The target is the CopY/TcrY family copper transport repressor from Eubacteriales.

Target sequence: MEVVCMKNIRIAEAELPIMKLLWEQGELTSTEILSGLSGNNSTLKTFLKRLVEKGAVETEEIKTRTFRYRAAVTQEEYINQERKGFLDRVFDGSARNMLLNFVKEEKLTRKDIKDLLDLIEKEG

Starting antibody Fv, with its heavy chain (HC) and light chain (LC) each numbered sequentially: VH: QVQLQQPGADLVRPGVSVKLSCKASGYTFTSYKMNWVKQRPGQGLEWIGMINPRNDIIRLSQKFKDKATLTVDKSSSTAYMQLSSPTSEDSAVYYCARSRFPEDYFDYWGQGTLVTVSA VL: DIVLTQSPASLTVSLGQRATISCRASKSLSNRFSNPLEWYQQKPGQPPKLLIYRASNLQSGIPARFSGSGSRTDFTLTINPVEADDVATYYCQQSKSPPLTFGGGTKLEIK

Modelled complex:
Amino acid sequence: MEVVCMKNIRIAEAELPIMKLLWEQGELTSTEILSGLSGNNSTLKTFLKRLVEKGAVETEEIKTRTFRYRAAVTQEEYINQERKGFLDRVFDGSARNMLLNFVKEEKLTRKDIKDLLDLIEKEG
Amino acid sequence: QVQLQQPGADLVRPGVSVKLSCKASGYTFTSYKMNWVKQRPGQGLEWIGMINPRNDIIRLSQKFKDKATLTVDKSSSTAYMQLSSPTSEDSAVYYCARSRFPEDYFDYWGQGTLVTVSA
Amino acid sequence: DIVLTQSPASLTVSLGQRATISCRASKSLSNRFSNPLEWYQQKPGQPPKLLIYRASNLQSGIPARFSGSGSRTDFTLTINPVEADDVATYYCQQSKSPPLTFGGGTKLEIK
């Protein structure tokens, strides 16, 4: 098991589909990325360039003007960093406060609370 | 032109943490990952871990999770590895080596620092 | 962890002959684009020196008498012809995924 300490890499909403494709499919060529996503090719190439520049994606030229691409972080690593950042910024790191907020906003049903309680008691 | 400069030796008392340095020159420091490799006298090579200076992503071998701490100082193009709580098992030559990605093979190596943990 | 098993552990050859060193991986190293298996030469008191990357690519500045081959789990370093300067220990390394791992080494001697 490896340990990863990661700076917060900011991925724009428009760039995230490229990351999701790479996480799902592994290493891809630029042609495969472009064919796997909707949108203008020039725009997608711009997003891909930005992701490489910020270090979210690694790349290598394998033939003249043919590149392969790989996500530099796992999806799990990225999600964990985003989740922690969100909790820290909005709820001062408190998962309890986040759950209380969802209850107050009626985002959790009585059944949801019961299911969570049952789960905790089984783990307990 | 590419150089990875390491001090030749470091004599360390047991339990006193030591911080090894690797100063890079001749290339863009943030374009390559920096790796650390251990070699005990007369023995083979053992990868410790790597750090990517562009994004500070670290990968460590499980064996070294609680032993080694990797950092970089981009302003001086220098990578560091701290060994915590050294014992005689940590007496070795420690190399830094940069890796070529997406596959991490080591095209340039430092000369190594001989760490001796005294009794 | 990907275990690399080198054979033989020690090899003695005559000048001008062929030396062949094997590296076997505990799981396939091949991916869609490459065979991430490297070969290094190490002489006493020196750091390792890259000879071959991605199984078969000769590193710049390395003599053409060094060559690599193989795929998946079975890889070979060939030195032909062997010269006096080739007395060293040779290591394979997988660069497919962390933790990066090395073979146990093969010591080459000239008789």
């Amino acid at each position: 098991m490896e340990v990863v300490c990661m700076k917060n890499i900011r991925i724009a909403e428009a760039e995230l589909p490229i990351m999701k494709l790479l996480w799902e499919q592994g290493e891809l060529t630029s042609t495969e990325i472009l064919s796997g996503l909707s949108g203008n090719n020039s725009t997608l190439k711009t997003f891909l360039k930005r992701l490489v520049e910020k270090g979210a994606v690694e790349t290598e030229e394998i033939k003249t003007r043919t590149f392969r691409y790989r996500a530099a972080v796992t999806q799990e690593e990225y999600i964990n960093q985003e989740r922690k950042g969100f909790l820290d910024r909005v709820f001062d790191g408190s998962a309890r406060n986040m759950l209380l907020n969802f209850v107050k906003e009626e985002k959790l049903t009585r059944k949801d609370i019961k299911d969570l309680l049952d789960l905790i008691e089984k783990e307990g | 032109q590419v150089q990875l400069q390491q001090p030749g030796a470091d004599l360390v008392r047991p339990g006193v943490s030591v911080k090894l340095s690797c100063k890079a020159s001749g290339y863009t420091f943030t374009s390559y990952k920096m790796n650390w490799v251990k070699q005990r006298p007369g023995q083979g090579l053992e990868w410790i871990g790597m750090i990517n200076p562009r994004n500070d992503i670290i990968r460590l071998s499980q064996k070294f999770k609680d032993k080694a701490t990797l950092t970089v100082d981009k302003s001086s193009s220098t990578a560091y590895m701290q060994l915590s709580s050294p014992t005689s098992e940590d007496s070795a030559v420690y190399y830094c080596a940069r890796s070529r990605f997406p596959e991490d093979y080591f095209d340039y190596w430092g000369q190594g620092t001989l760490v001796t943990v005294s009794a | 962890d990907i275990v690399l098993t080198q054979s033989p552990a020690s090899l003695t050859v005559s000048l001008g002959q062929r030396a062949t060193i094997s590296c076997r991986a505990s799981k396939s190293l091949s991916n869609r684009f490459s065979n991430p298996l490297e070969w290094y030469q190490q002489k006493p008191g020196q750091p390792p020196k890259l000879l071959i990357y991605r199984a078969s690519n000769l590193q710049s500045g390395i003599p053409a008498r060094f060559s690599g081959s193989g795929s998946r789990t079975d890889f070979t370093l060939t030195i032909n012809p062997v010269e006096a300067d080739d007395v060293a220990t040779y290591y394979c390394q997988q660069s497919k995924s962390p933790p990066l791992t090395f073979g146990g080494g093969t010591k080459l001697e000239i008789k």

Every structure and every effect on binding described here is a computer prediction, not a measurement.

What happens when HC E103K reverses a charge in CDR-H3?

Prediction: The mutation is expected to reduce affinity sharply. HC Glu103 forms salt bridges with target Arg68 and Arg70, although it also lies near target Glu27 and Glu60. With lysine there, the antibody cannot be placed reliably. In this version of the loop, losing the bridges probably costs more than the nearby acids can repay. The starting design remains the incumbent.

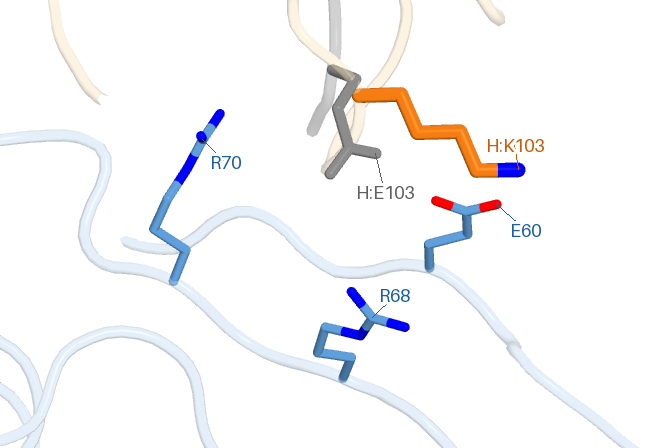
HC E103K beside target Glu60, Arg68 and Arg70, with the old side chain in gray, the new one in orange and target residues in blue. Dashes in these pictures mark polar contacts in a single prediction; the description keeps to bonds found in a majority of the models.

How does HC N52L, a polar-to-hydrophobic swap in CDR-H2, fare?

Prediction: It underperforms badly in silico. HC Asn52 only grazes target Glu58, and the mutant has no clear binding mode, so the contacts do not explain a loss this large.

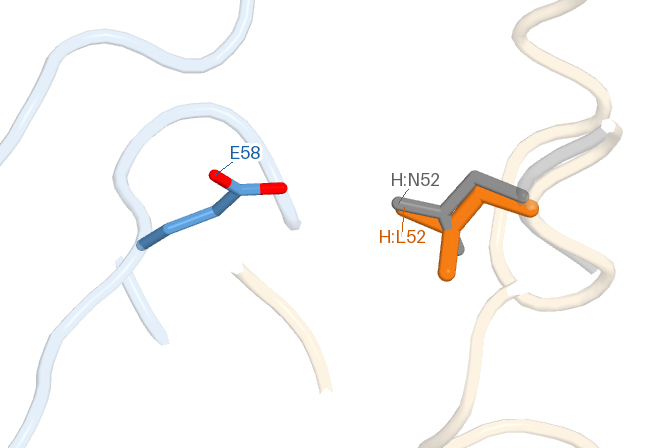
HC N52L near target Glu58, overlaid on the incumbent's pose.

What about combining HC I58K in CDR-H2, LC R32Y in CDR-L1 and LC P98V in CDR-L3?

Prediction: A large drop in affinity is expected. In the incumbent, HC Ile58 makes a backbone hydrogen bond with target Cys5, and LC Pro98 rests against target Glu2. LC Arg32 bonds to the backbone of target Glu27 and pairs with target Glu32. Tyrosine cannot supply that salt bridge, but with three mutations and no dependable structure, the blame cannot be assigned.

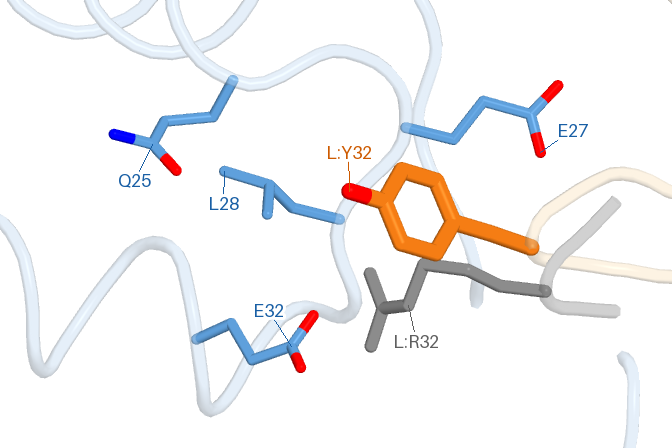
LC R32Y near target Glu27 and Glu32, overlaid on the incumbent's pose.

What does HC R59K do, trading one positive residue for another in CDR-H2?

Prediction: This mutant falls far below the incumbent in silico. HC Arg59 lies against target Val4, hydrogen-bonds to the backbone of target Ala72 and forms a salt bridge with target Glu77. The lysine version finds no convincing fit. Arginine's broad guanidinium group can engage several partners at once, which may be why charge alone is not enough.

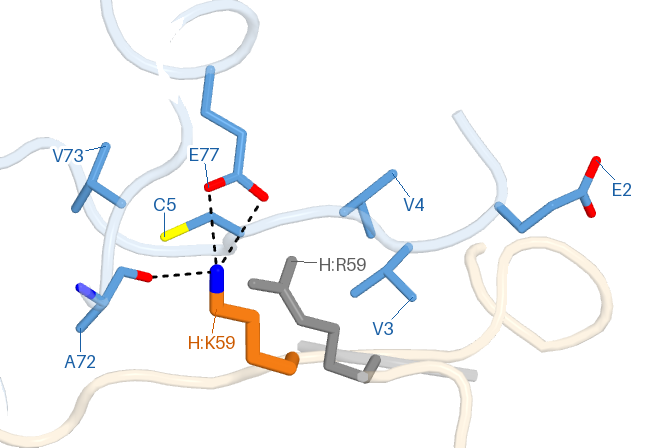
HC R59K with target Val4, Ala72 and Glu77.

How does CDR-H3 respond to an aromatic ring, through HC P102F?

Prediction: The mutation is expected to enhance affinity. HC Pro102 touches target Glu60, Arg68 and Arg70. Phenylalanine keeps these and adds target Glu27, Glu58, Thr59 and Tyr69, while its backbone hydrogen bond moves from target Arg70 to Glu60. Charged side chains have hydrocarbon stems, and the ring plausibly helps by covering them along the target's strands. Nearby, target Glu58 loses its salt bridge to HC Lys33 and gains a hydrogen bond from HC Asn52. This mutant becomes the incumbent.

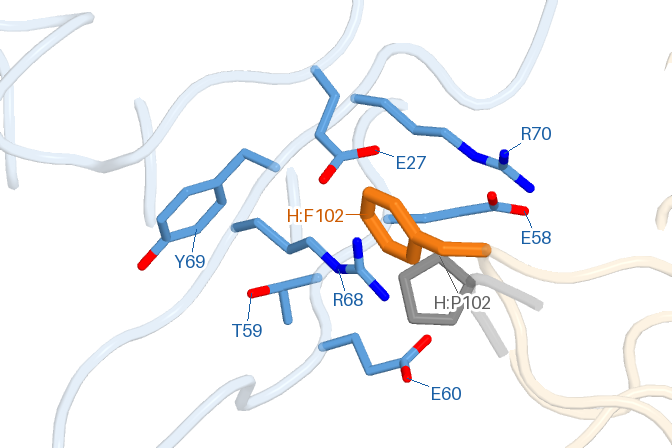
HC P102F among target Glu27, Glu58 to Glu60, and Arg68 to Arg70.

What comes of HC I58Q and HC E103K together with LC P36Y in CDR-L1?

Prediction: The trio outperforms the incumbent in silico, in a shifted pose. HC Gln58 trades the backbone bond with target Cys5 for one with target Met6, which it also leans on. HC Glu103 had been paired with target Arg68, whereas the lysine pairs with target Glu60. LC Pro36 had no consistent contact, whereas the tyrosine hydrogen-bonds to target Glu27 and Arg68. The salt bridge between HC Lys33 and target Glu58 also returns.

HC E103K was very damaging alone, so its new surroundings seem to accommodate it, though that does not show it helps. All three mutations carry forward.

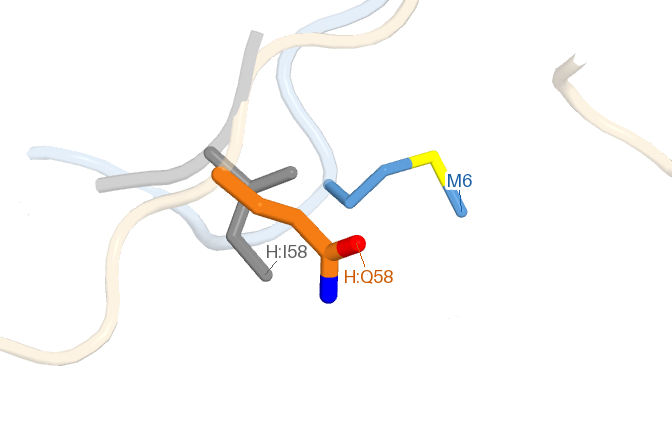
HC I58Q beside target Met6, with the preceding binder overlaid on the mutant's pose.

Where do HC I57L in CDR-H2, HC D104N in CDR-H3 and the reversion LC Y36P lead?

Prediction: Together they are expected to reduce affinity greatly. HC Ile57 sits against target Lys7 and Ile9, while HC Asp104 pairs with target Arg70 despite lying near target Glu58. The mutant has no trustworthy pose. Removing the aspartate's charge and the hydrogen bonds of LC Tyr36 could both hurt, but these effects cannot be separated from the leucine's.

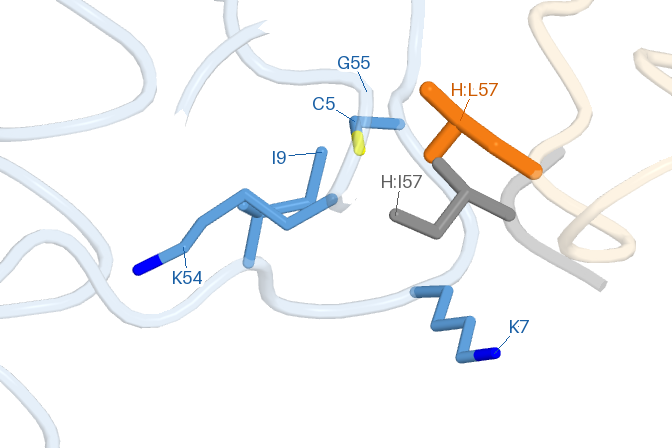
HC I57L near target Lys7 and Ile9.

What if LC Y36K puts a positive charge in CDR-L1?

Prediction: The mutant underperforms in silico. Tyrosine's hydroxyl can both donate and accept hydrogen bonds, which suits a spot between target Glu27 and Arg68. Lysine forms a salt bridge with the glutamate but probably repels the arginine, which also loses its hydrogen bond to LC Ser34. The tyrosine stays.

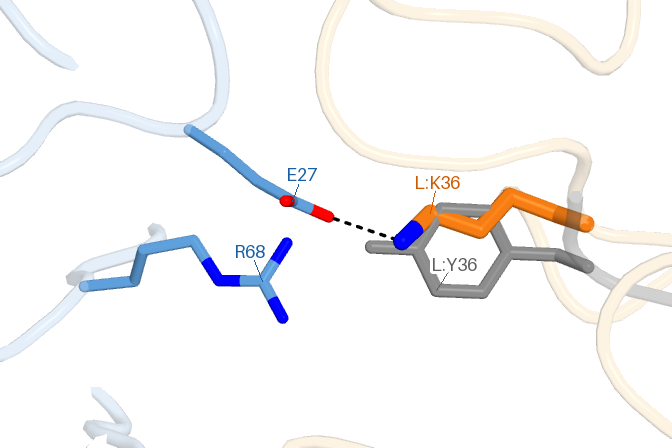
LC Y36K with target Glu27 and Arg68.

How does LC F33H, exchanging one ring for another in CDR-L1, turn out?

Prediction: Much weaker binding is expected. LC Phe33 nestles against target Glu27, Thr29, Ile62 and Arg68, and with histidine no reliable complex emerges. The smaller, more polar ring is probably a poor cover for the isoleucine and the nonpolar parts of its neighbors.

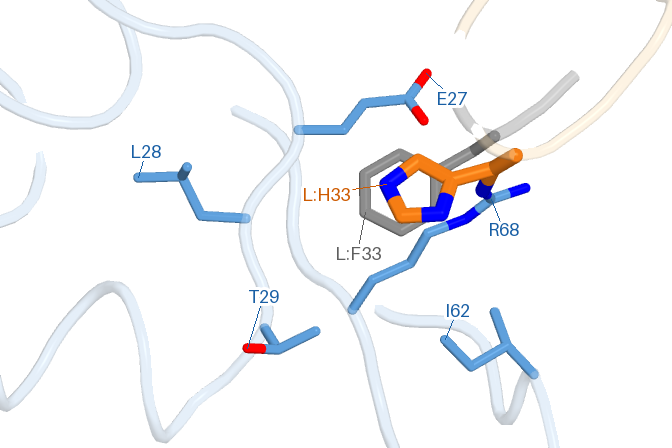
LC F33H among target Glu27, Thr29, Ile62 and Arg68.

What is the effect of LC Y36P on its own?

Prediction: It underperforms in silico by a wide margin. Proline makes no lasting contact, so the hydrogen bonds to target Glu27 and Arg68 disappear, as does the one from LC Ser34 to that arginine. This isolates one member of the accepted trio and shows that the modelled interface depends heavily on LC Tyr36.

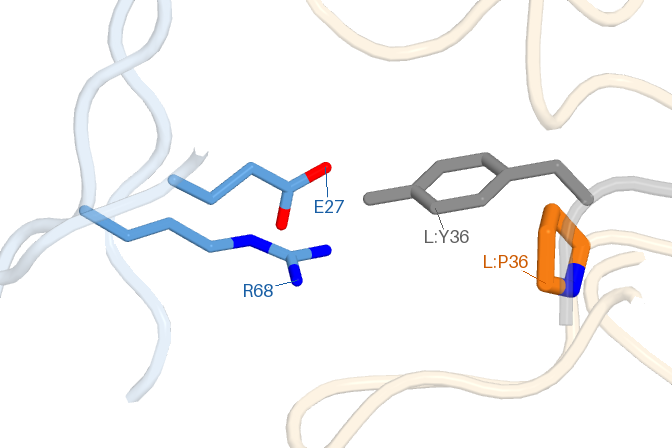
LC Y36P beside target Glu27 and Arg68.

What happens with HC R59Y, HC F102R and LC P98E in one mutant?

Prediction: The combination is expected to reduce affinity steeply. It removes the arginine that holds target Ala72 and Glu77, the phenylalanine spread across the target's strands, and a proline now touching target Val3. The new arrangement is too uncertain to read. HC Arg102 might be repelled by target Arg68 and Arg70, but any of the three mutations could contribute.

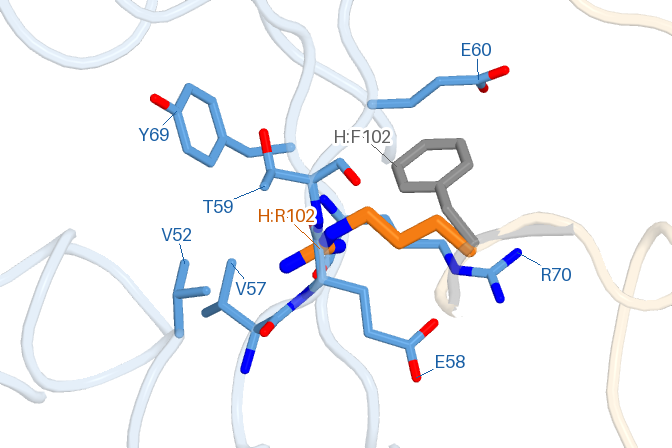
HC F102R near target Glu58, Glu60 and Arg70, overlaid on the incumbent's pose.

What does the bulkier side chain of HC I57Y do in CDR-H2?

Prediction: This mutant outperforms the incumbent in silico. Tyrosine keeps isoleucine's contacts with target Lys7 and Ile9, reaches target Val73, and hydrogen-bonds to target Glu77 and the backbone of target Ala72. HC Gln58 and HC Leu60 lose their packing against target Met6, but a longer side chain with a polar tip apparently more than compensates. The mutation is kept.

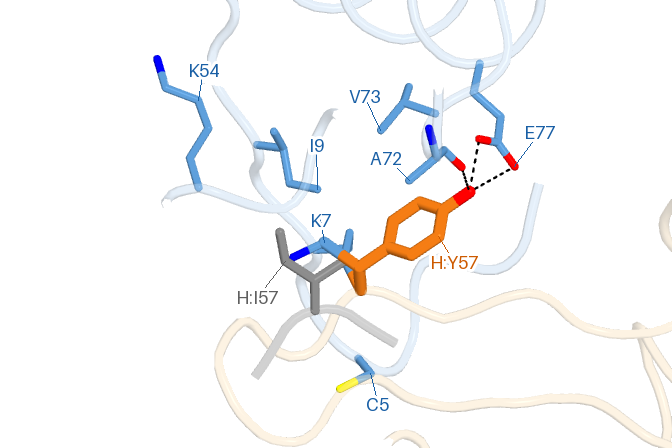
HC I57Y with target Lys7, Ile9, Ala72, Val73 and Glu77.

With HC Tyr57 in place, what follows from the reversions HC Q58I, HC F102P and LC Y36P?

Prediction: Modelled affinity falls a long way, and no pose is well defined. HC Gln58 now only brushes the target, whereas HC Phe102 packs broadly and LC Tyr36 links target Glu27 and Arg68. The earlier single mutants point to the two lost rings as the likely causes.

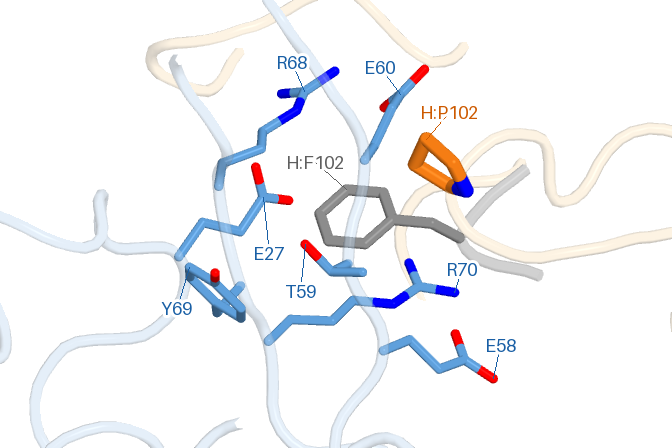
HC F102P near target Glu58, Glu60, Arg68 and Arg70, overlaid on the incumbent's pose.

How does removing a negative charge from CDR-H2 with HC D56S play out?

Prediction: Affinity is expected to stay about the same. The aspartate skims target Cys5 and Lys7, and the serine skims target Cys5 and Asn8. Contacts appear elsewhere, including a salt bridge from HC Arg59 to target Glu2, but bring no clear benefit, so the incumbent stands.

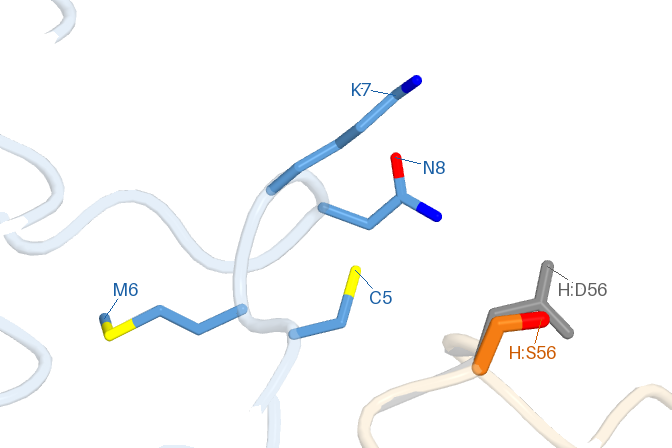
HC D56S beside target Cys5, Lys7 and Asn8.

What results when LC F33Y adds a hydroxyl to the ring?

Prediction: The mutant underperforms severely in silico and is not kept. Tyrosine gains a hydrogen bond to target Glu32 and still touches target Thr29 and Arg68, but loses phenylalanine's packing against target Glu27 and Ile62. The salt bridge from HC Lys103 to target Glu60 also goes. Accommodating the hydroxyl may pull the ring out of place.

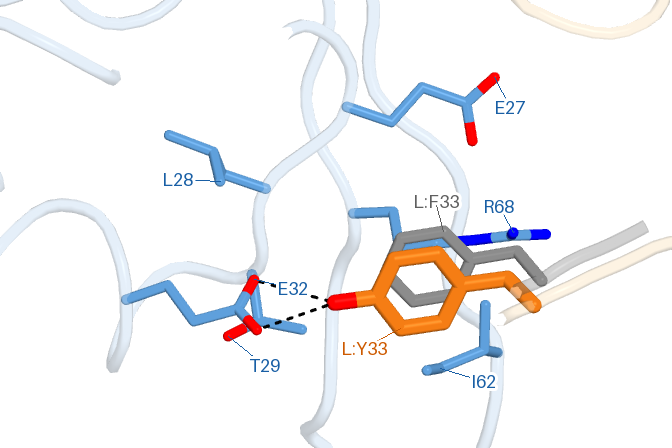
LC F33Y among target Glu27, Thr29, Glu32, Ile62 and Arg68.

The best design overall carries HC I57Y, HC I58Q, HC P102F, HC E103K and LC P36Y. It far outperforms the starting antibody in silico, although its interface is predicted with only moderate confidence.

Final sequence: VH: QVQLQQPGADLVRPGVSVKLSCKASGYTFTSYKMNWVKQRPGQGLEWIGMINPRNDYQRLSQKFKDKATLTVDKSSSTAYMQLSSPTSEDSAVYYCARSRFFKDYFDYWGQGTLVTVSA VL: DIVLTQSPASLTVSLGQRATISCRASKSLSNRFSNYLEWYQQKPGQPPKLLIYRASNLQSGIPARFSGSGSRTDFTLTINPVEADDVATYYCQQSKSPPLTFGGGTKLEIK

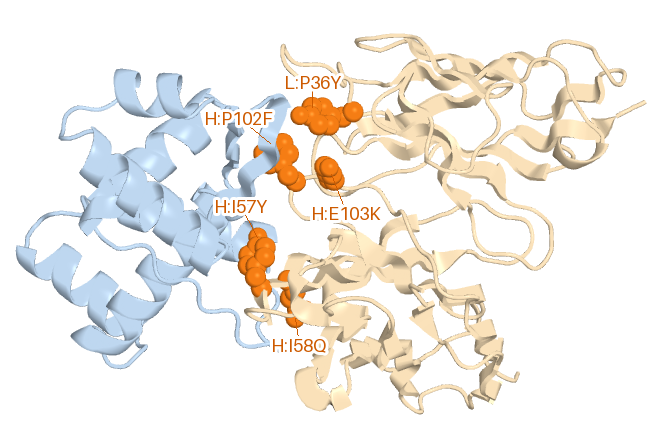
The final complex, with the target in pale blue, the binder in pale orange and the mutated side chains as orange spheres.

Against this highly charged surface, the predictions favor aromatic side chains matched to their surroundings. Phenylalanine suits HC 102, across the target's strands, and LC 33, against target Ile62. Tyrosine suits LC 36, between target Glu27 and Arg68, and HC 57, where it keeps its packing while reaching target Ala72 and Glu77.

Around those rings, the favored design supplies complementary charges. HC Arg59 meets target Glu77, HC Lys33 meets target Glu58, LC Arg32 meets target Glu32, and HC Asp104 meets target Arg70. LC Arg54 and HC Lys103 share target Glu60, though that lysine is supported only alongside the other accepted mutations.

The predictions argue against leucine at HC 52, lysine at HC 59, proline at HC 102, histidine or tyrosine at LC 33, and lysine or proline at LC 36. They also suggest caution with a new polar contact that unseats a well-packed ring or brings like charges together.